The binding site on glycine cleavage system protein H from Clostridia poses a problem of mixed chemistry. Acidic side chains lie among exposed backbone groups and small nonpolar patches, and a binder must accommodate all three. Here the binder is a 121-residue nanobody. The structures and binding outcomes that follow are all computed, and none is measured.

Target sequence: MTEHTVLDGYFYTKDDTWVRKTETGSIRFGITDYAQQKLKRIEYLSLPDVGEKVGQFEALGEIESMKAVSELISPLTGQVKAVNGQATDTPSLVNQRPFETGWLLELDCEDFGAQTRALMDAAAYRAYRGQ

Starting nanobody: QVQLVESGGGSVQAGGSLRLSCAASGYTFSILKMAWFRQAPGKGDERVAVIFSRTGTTNYADSVKGRFTISQDNAKNTVYLQMNSLKPEDTALYYCASRSRDSSGNTYDNWGQGTQVTVSS

Backbone model:
Amino acid sequence: MTEHTVLDGYFYTKDDTWVRKTETGSIRFGITDYAQQKLKRIEYLSLPDVGEKVGQFEALGEIESMKAVSELISPLTGQVKAVNGQATDTPSLVNQRPFETGWLLELDCEDFGAQTRALMDAAAYRAYRGQ
Amino acid sequence: QVQLVESGGGSVQAGGSLRLSCAASGYTFSILKMAWFRQAPGKGDERVAVIFSRTGTTNYADSVKGRFTISQDNAKNTVYLQMNSLKPEDTALYYCASRSRDSSGNTYDNWGQGTQVTVSS
Repeated sequence: MTEHTVLDGYFYTKDDTWVRKTETGSIRFGITDYAQQKLKRIEYLSLPDVGEKVGQFEALGEIESMKAVSELISPLTGQVKAVNGQATDTPSLVNQRPFETGWLLELDCEDFGAQTRALMDAAAYRAYRGQ
Repeated sequence: QVQLVESGGGSVQAGGSLRLSCAASGYTFSILKMAWFRQAPGKGDERVAVIFSRTGTTNYADSVKGRFTISQDNAKNTVYLQMNSLKPEDTALYYCASRSRDSSGNTYDNWGQGTQVTVSS
């Protein structure tokens, strides 16, 4: 049995991303512990630029692991406020600490509350991934 | 090291089309994404389109959405910008950039010199 961490209070997608609101009101997201385990060692991240507009459930970047190259799918419609340069420099942070130092992007998202209706809470995500 | 050379610029009347090419040479397998930027006289740089090399994912600036299409031919190590329904506001120096696997901070580390596009009314 392979277990993966799912944090209460976060939102999740079927594309295995997590979402949380920061103390400043911006929205931070990354890939889940399930996703980083499935991908194995992540070798490269290719992320959008600051200021780029992204759409909910649209591809916005790439993750290259030892196993595969996958599209990174946006959990929300918004504008890129910040990119985690440390993760792009050291992609293993995504494997080691996917919810902390392994975050990927921050977004400005005007209608976050409305958009979370298309997302899963922790219980739903655990059920979705069979935990 | 990657070198980028643009071509296909020129003068065209409003409503016309142009196709720009950005040919990459050197250590091209390292390229993760490529983008087209433009710089109009007296204005800052604008990224108009980006393509992620491995998946083919694309994104566009609002000012060109529906009119411009970025594409790639990986066999030729070339990225294209098909520009349709051109407007005088599209007049600019167009240049491409790439981000390699070795760059830091998700930044572009290779830049072309550009090709001029002039759209007359």

Numbering is sequential along each chain, with no antibody scheme applied. Every edit is in the binder, and each variant is compared with the working design, the best so far, which changes only when a variant is carried forward.

Problem: Binder Arg99 in CDR3 hydrogen-bonds to the backbone of target Leu45, and binder Ser104 grazes target Asp89. What is your call on R99S + S104I: keep, cut or indifferent?

Solution: Cut; predicted binding worsens sharply, and no reliable pose emerges. Serine may be too short to reach the backbone, though either edit could be responsible.

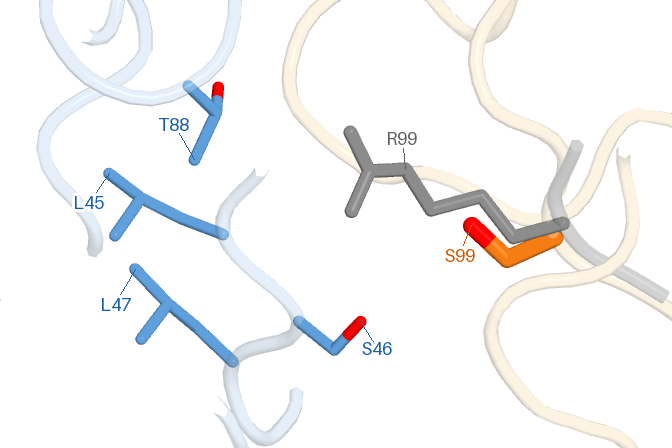
R99S near target Leu45, Ser46, Leu47 and Thr88, with the old side chain gray, the new one orange and the target blue. Throughout, dashed lines are the polar contacts of just the one model drawn; the discussion ignores those that don't recur across predictions.

Problem: Binder Thr55 in CDR2 hydrogen-bonds to target Glu62 and lies against Glu71. Binder Asn106 in CDR3 hydrogen-bonds to the backbone of target Leu47 and Pro48. Would T55R + N106I mature predicted affinity?

Solution: No, it erodes predicted affinity severely, leaving the complex uncertain. Isoleucine cannot make the amide's hydrogen bonds, and arginine may be too bulky despite the nearby acids.

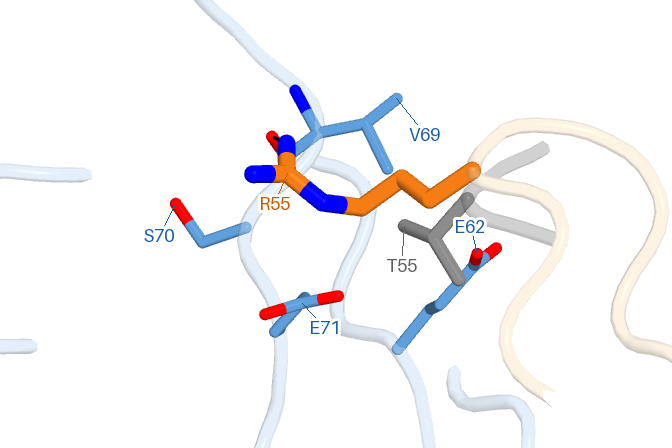
T55R beside target Glu62, Val69, Ser70 and Glu71.

Problem: Binder Ser103 in CDR3 only brushes target Asp89. Is S103N deleterious to predicted binding?

Solution: No, it is about neutral in the prediction, and is not kept. Asn103 finds no consistent partner, so this polar swap probably lies outside the interface.

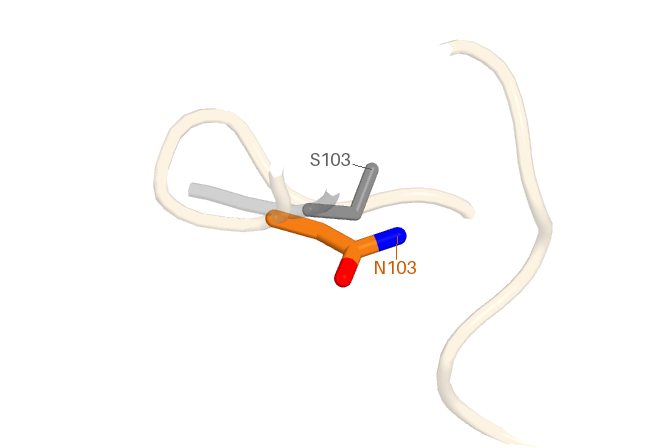
S103N, with no target residue near enough to draw.

Problem: Binder Ser104 skirts target Asp89, while binder Asn106 adds contact with target Leu47, Val83 and Thr88 to its hydrogen bonds. Would S104N + N106L tighten or loosen the modelled grip?

Solution: Loosen it, the prediction says. Asn104 remains marginal, Leu106 makes no lasting contact, and binder Arg99 loses its backbone bond. Leucine resembles asparagine in size, so the missing polar group is a plausible cause.

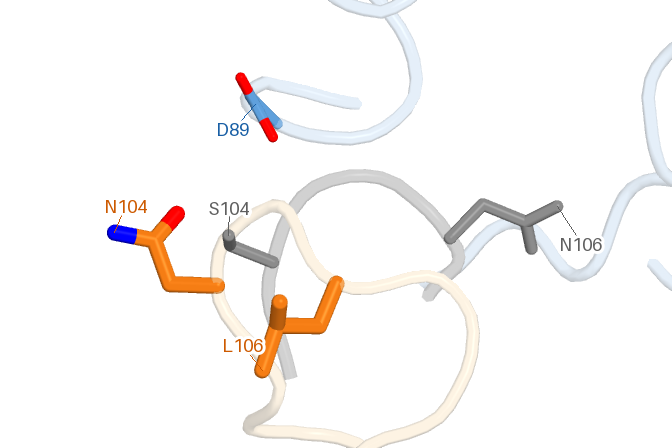
N106L + S104N with target Asp89, the old binder overlaid on the new pose.

Problem: R99Y replaces the binder arginine that bonds to the backbone of target Leu45. Keep, cut or indifferent?

Solution: Cut; predicted binding falls steeply, with no dependable pose. This lone edit shows that position 99 matters. A rigid ring probably cannot reproduce arginine's reach and hydrogen bonding.

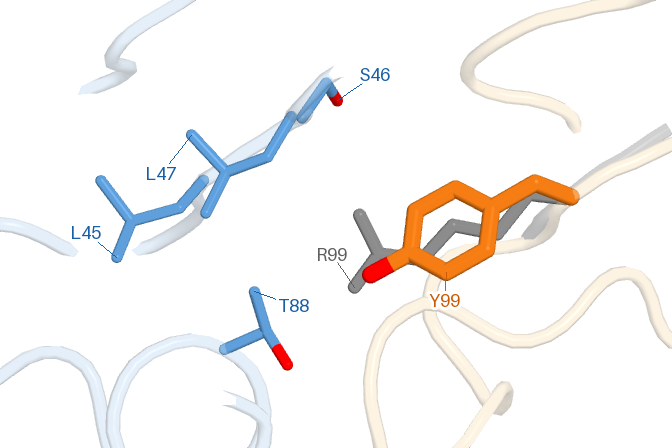
R99Y near target Leu45, Ser46, Leu47 and Thr88.

Problem: Binder Phe52 in CDR2 rests on target Ser46, Leu47 and Leu60 through Glu62. Binder Arg101 in CDR3 leans on target Tyr44 and forms a salt bridge with Glu64. Would F52Y + R101K count as affinity-maturing in the model?

Solution: Yes, predicted affinity matures, and both edits enter the working design. Tyr52 retains the ring's contacts and adds a hydrogen bond to the backbone of target Leu60. Lys101 keeps Tyr44 but drops the bridge. The added bond may help, but neither edit is tested alone.

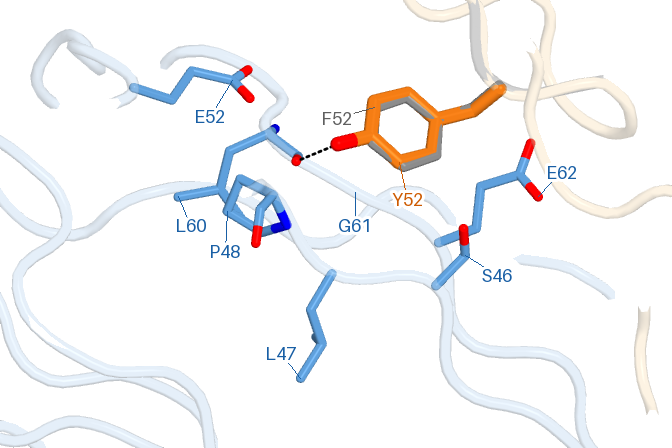
F52Y among target Ser46, Leu47, Leu60, Gly61 and Glu62.

Problem: Binder Arg99 holds the backbone of target Leu45, and binder Lys101 touches target Tyr44. Is R99A + K101R deleterious in the model?

Solution: Yes, predicted binding suffers badly, and the binder has no trustworthy placement. The starting design tolerates Arg101, so suspicion falls on alanine, whose side chain cannot hydrogen-bond.

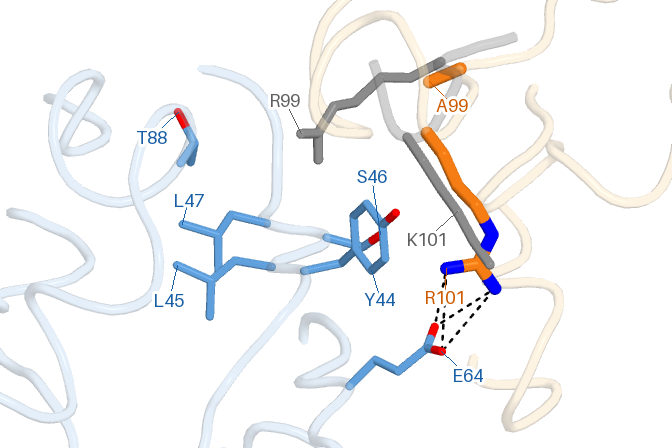
R99A + K101R near target Tyr44, Leu45, Glu64 and Thr88.

Problem: Binder Arg99 bonds to target Leu45, and the backbone of binder Gly105 bonds to target Asp89. Would R99K + G105S tighten or loosen the predicted grip?

Solution: Loosen it greatly; the model settles on no convincing complex. Lysine preserves the charge but lacks arginine's flat array of hydrogen-bond donors, and serine may disturb a turn that needs glycine. Either could explain the loss.

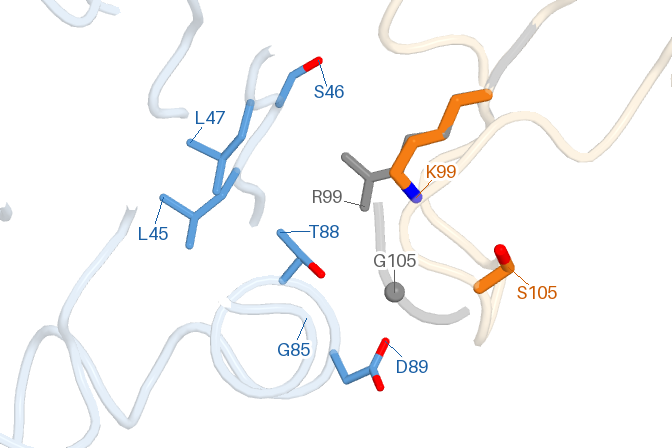
R99K + G105S near target Leu45, Gly85, Thr88 and Asp89, the variant overlaid on the earlier design's pose.

Problem: Binder Thr57 in CDR2 touches target Ala59 and hydrogen-bonds to Glu71. What is your call on T57I?

Solution: Keep; predicted binding improves, and Ile57 joins the working design. It gives up the hydrogen bond and nestles against both Ala59 and Glu71, while binder Lys101 gains a salt bridge to target Glu64. Nonpolar contact seems worth more here than the hydroxyl, since even glutamate has a hydrocarbon stem.

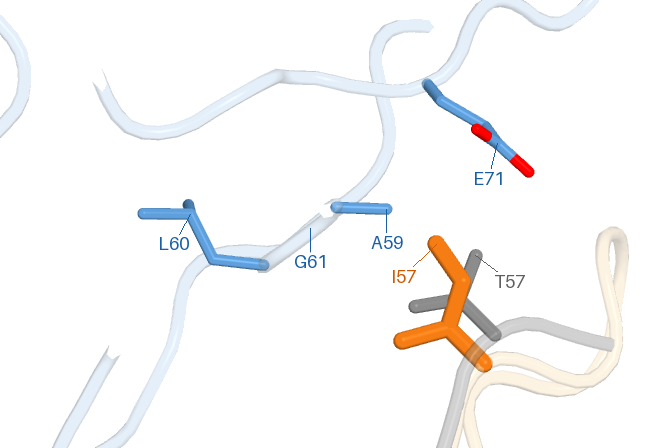
T57I beside target Ala59, Leu60, Gly61 and Glu71.

Problem: Binder Ser53 in CDR2 and Ser103 in CDR3 make only glancing contact with target Glu62 and Asp89, respectively. Would S53V + S103M mature predicted affinity?

Solution: No, predicted affinity erodes heavily. Neither new residue engages the target steadily. Binder Arg54 trades its backbone bond and close fit with target Glu62 for a salt bridge, and binder Asn106 loses a bond to target Thr88. The harm may be indirect, through altered loop shape.

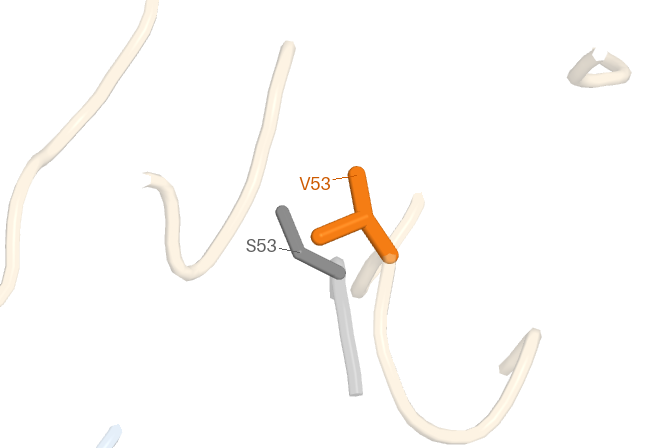
S53V, with no target residue close enough to show.

Problem: Binder Ser104 sits at the fringe of target Asp89. Binder Tyr108 in CDR3 lies against target Asp49 and hydrogen-bonds to it. Is S104D + Y108M deleterious to predicted binding?

Solution: Yes, it is predicted to be deleterious. Asp104 brings negative charge close to Asp89, and Met108 hardly reaches Asp49. Repulsion and the lost hydrogen bond may both contribute.

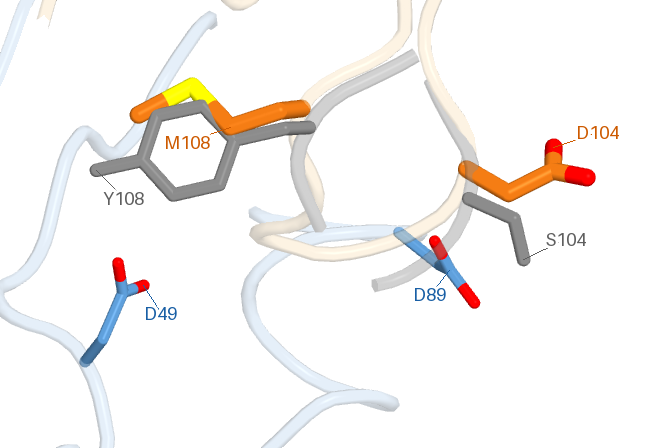
S104D + Y108M with target Asp49 and Asp89.

Problem: Binder Gly56 in CDR2 grazes target Glu62, and binder Arg99 bonds to the backbone of target Leu45. Would G56R + R99H tighten or loosen the modelled grip?

Solution: Loosen it, by prediction. Arg56 finds no stable partner, and His99 only skims target Leu45 and Ser46. Histidine is probably too short for the backbone bond, though losing the flexible glycine may also matter.

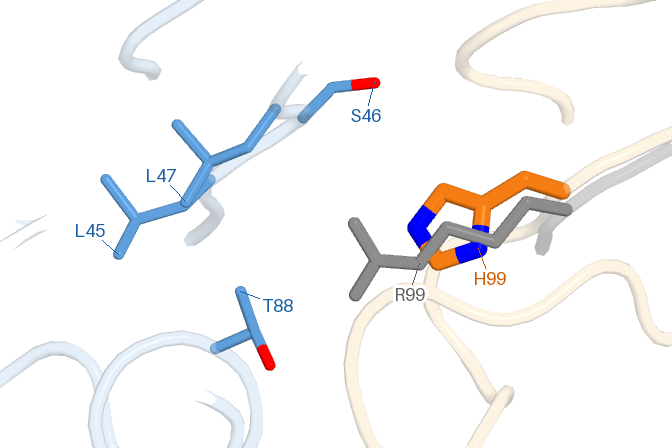
R99H near target Leu45, Ser46, Leu47 and Thr88.

Problem: Binder Ile57 fits against target Ala59 and Glu71, while binder Lys101 touches target Tyr44 and pairs with Glu64. For I57Y + K101V, is it keep, cut or indifferent?

Solution: Cut; predicted binding is far worse. Tyr57 bonds to the backbone of target Ala59 and touches Leu60 but leaves Glu71. Val101 keeps Tyr44 without the salt bridge. Binder Tyr52 loses its bond to target Leu60 and contact with Leu47, so the added ring may displace it.

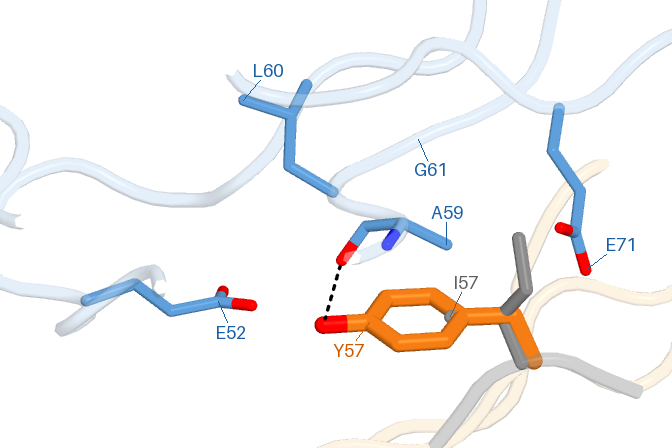
I57Y near target Glu52, Ala59, Leu60 and Glu71.

Problem: Binder Tyr52 hydrogen-bonds to the backbone of target Leu60. Binder Thr55 bonds to target Glu62 through both backbone and side chain, and touches Glu71. Would Y52F + T55L be affinity-maturing in the model?

Solution: Yes, predicted affinity rises, and both edits are carried forward. Phe52 fills its original place, so the tyrosine hydroxyl is dispensable here. Leu55 loses the side-chain bond, keeps the backbone one and extends to target Val69 and Ser70. This wider contact may explain the gain, which comes even though binder Lys101 loses its salt bridge.

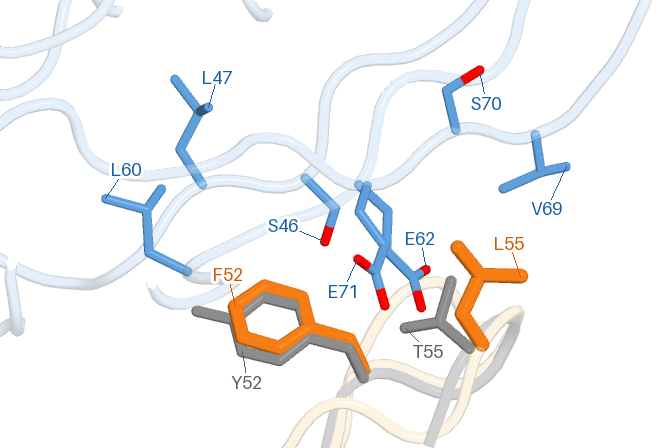
Y52F + T55L with target Leu47, Leu60, Glu62, Val69, Ser70 and Glu71.

Problem: Binder Leu55 covers target Glu62 and Val69 through Glu71, and binder Lys101 rests on target Tyr44. Is L55T + K101R deleterious in the model?

Solution: Yes, predicted binding declines. Thr55 regains its side-chain bond to Glu62 and Arg101 bridges to target Glu64, but position 55 leaves Val69 and Ser70. Nonpolar coverage may outweigh these polar links, although the two reversions cannot be separated.

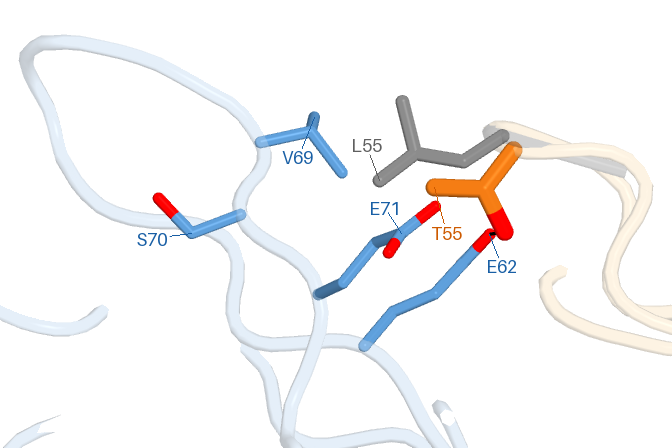
L55T beside target Glu62, Val69, Ser70 and Glu71.

Problem: Binder Lys101 touches target Tyr44, and binder Asn106 hydrogen-bonds to target Leu47, Pro48 and Thr88. Would K101D + N106Y tighten or loosen the predicted grip?

Solution: Loosen it drastically; no credible pose is predicted. Aspartate would put negative charge near target Glu64, and tyrosine probably overfills the space occupied by the amide.

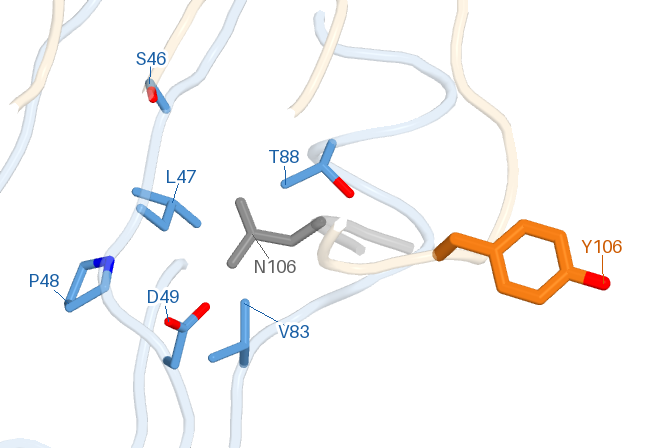
N106Y near target Leu47, Pro48, Val83 and Thr88, the variant overlaid on the earlier design's pose.

Problem: Binder Ile57 lies against target Ala59 and Glu71. What is your call on I57R?

Solution: Cut; predicted binding worsens greatly. Arg57 touches Ala59 and bonds to its backbone, but leaves Glu71 and forms no salt bridge. Like tyrosine, it seems too long for a spot that suits a compact side chain.

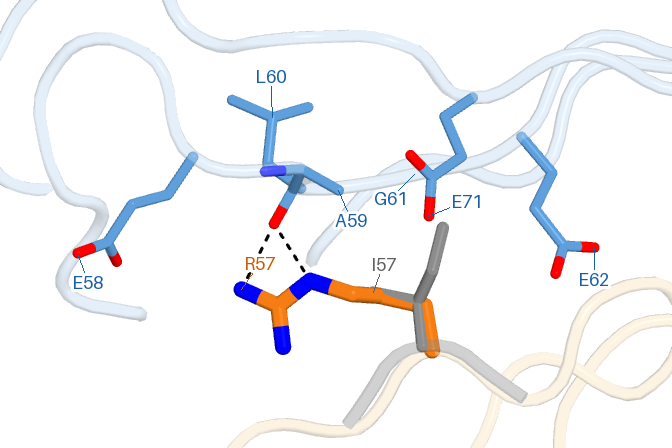
I57R near target Glu58, Ala59, Glu62 and Glu71.

Problem: Binder Arg54 in CDR2 touches target Glu62 and Val69 and forms a salt bridge with Glu64. Binder Leu55 spans target Glu62 and Val69 through Glu71. Would R54N + L55I mature predicted affinity?

Solution: No, predicted affinity erodes. Ile55 preserves leucine's contacts, while Asn54 adds a hydrogen bond to Glu62 but loses its close fit there and the bridge to Glu64. Losing arginine is the likelier cause, even though binder Lys101 now pairs with Glu64.

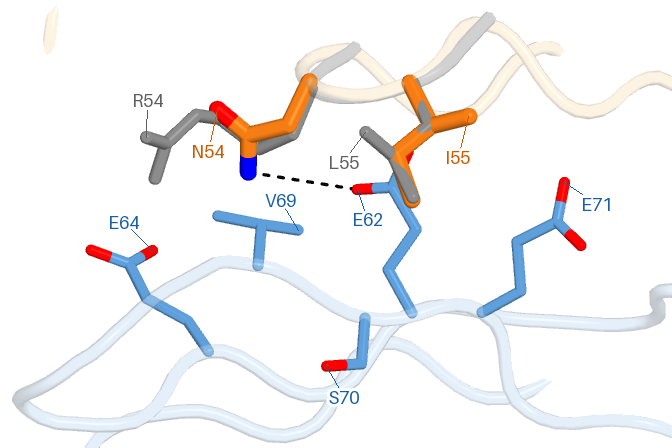
R54N + L55I with target Glu62, Glu64, Val69, Ser70 and Glu71.

The best design overall carries T55L + T57I + R101K. It has a confidently modelled interface and is predicted to bind far better than the start.

Final nanobody: QVQLVESGGGSVQAGGSLRLSCAASGYTFSILKMAWFRQAPGKGDERVAVIFSRLGITNYADSVKGRFTISQDNAKNTVYLQMNSLKPEDTALYYCASRSKDSSGNTYDNWGQGTQVTVSS

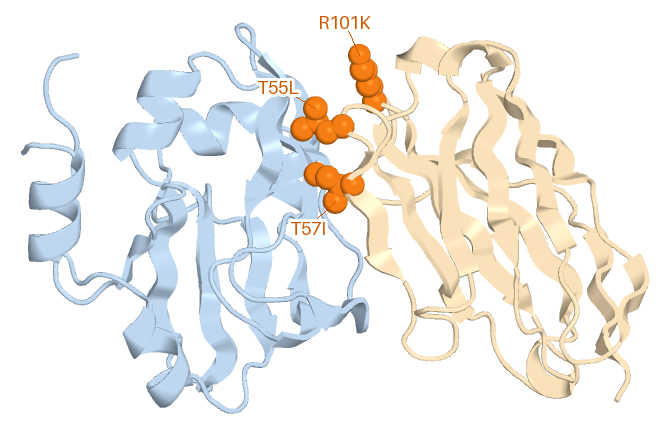
The final complex, with the target pale blue, the binder pale orange and side chains that differ from the start as orange spheres.

Against this target, the predictions favor an aromatic ring at binder position 52, leucine at 55 over target Val69 through Glu71, and isoleucine at 57 against target Ala59 and Glu71. They favor keeping binder Arg99 and Asn106 to hydrogen-bond with the target backbone from Leu45 to Pro48. Every variant replacing either fares worse, though only R99Y is tested alone.

Paired edits lend weaker support to binder Arg54 and Lys101 near target Glu64, Gly105 at target Asp89, and Tyr108 at target Asp49. Binder Lys33, Arg47 and Asp62 form salt bridges with target Asp49, Glu52 and Lys53, respectively, but remain untested.

The predictions argue against long or bulky side chains at binder position 57 and, more tentatively, against acids at 101 or 104 and enlargement of Ser53 or Gly56. Despite the site's acidity, they favor a close fit and well-placed backbone hydrogen bonds over extra positive charge.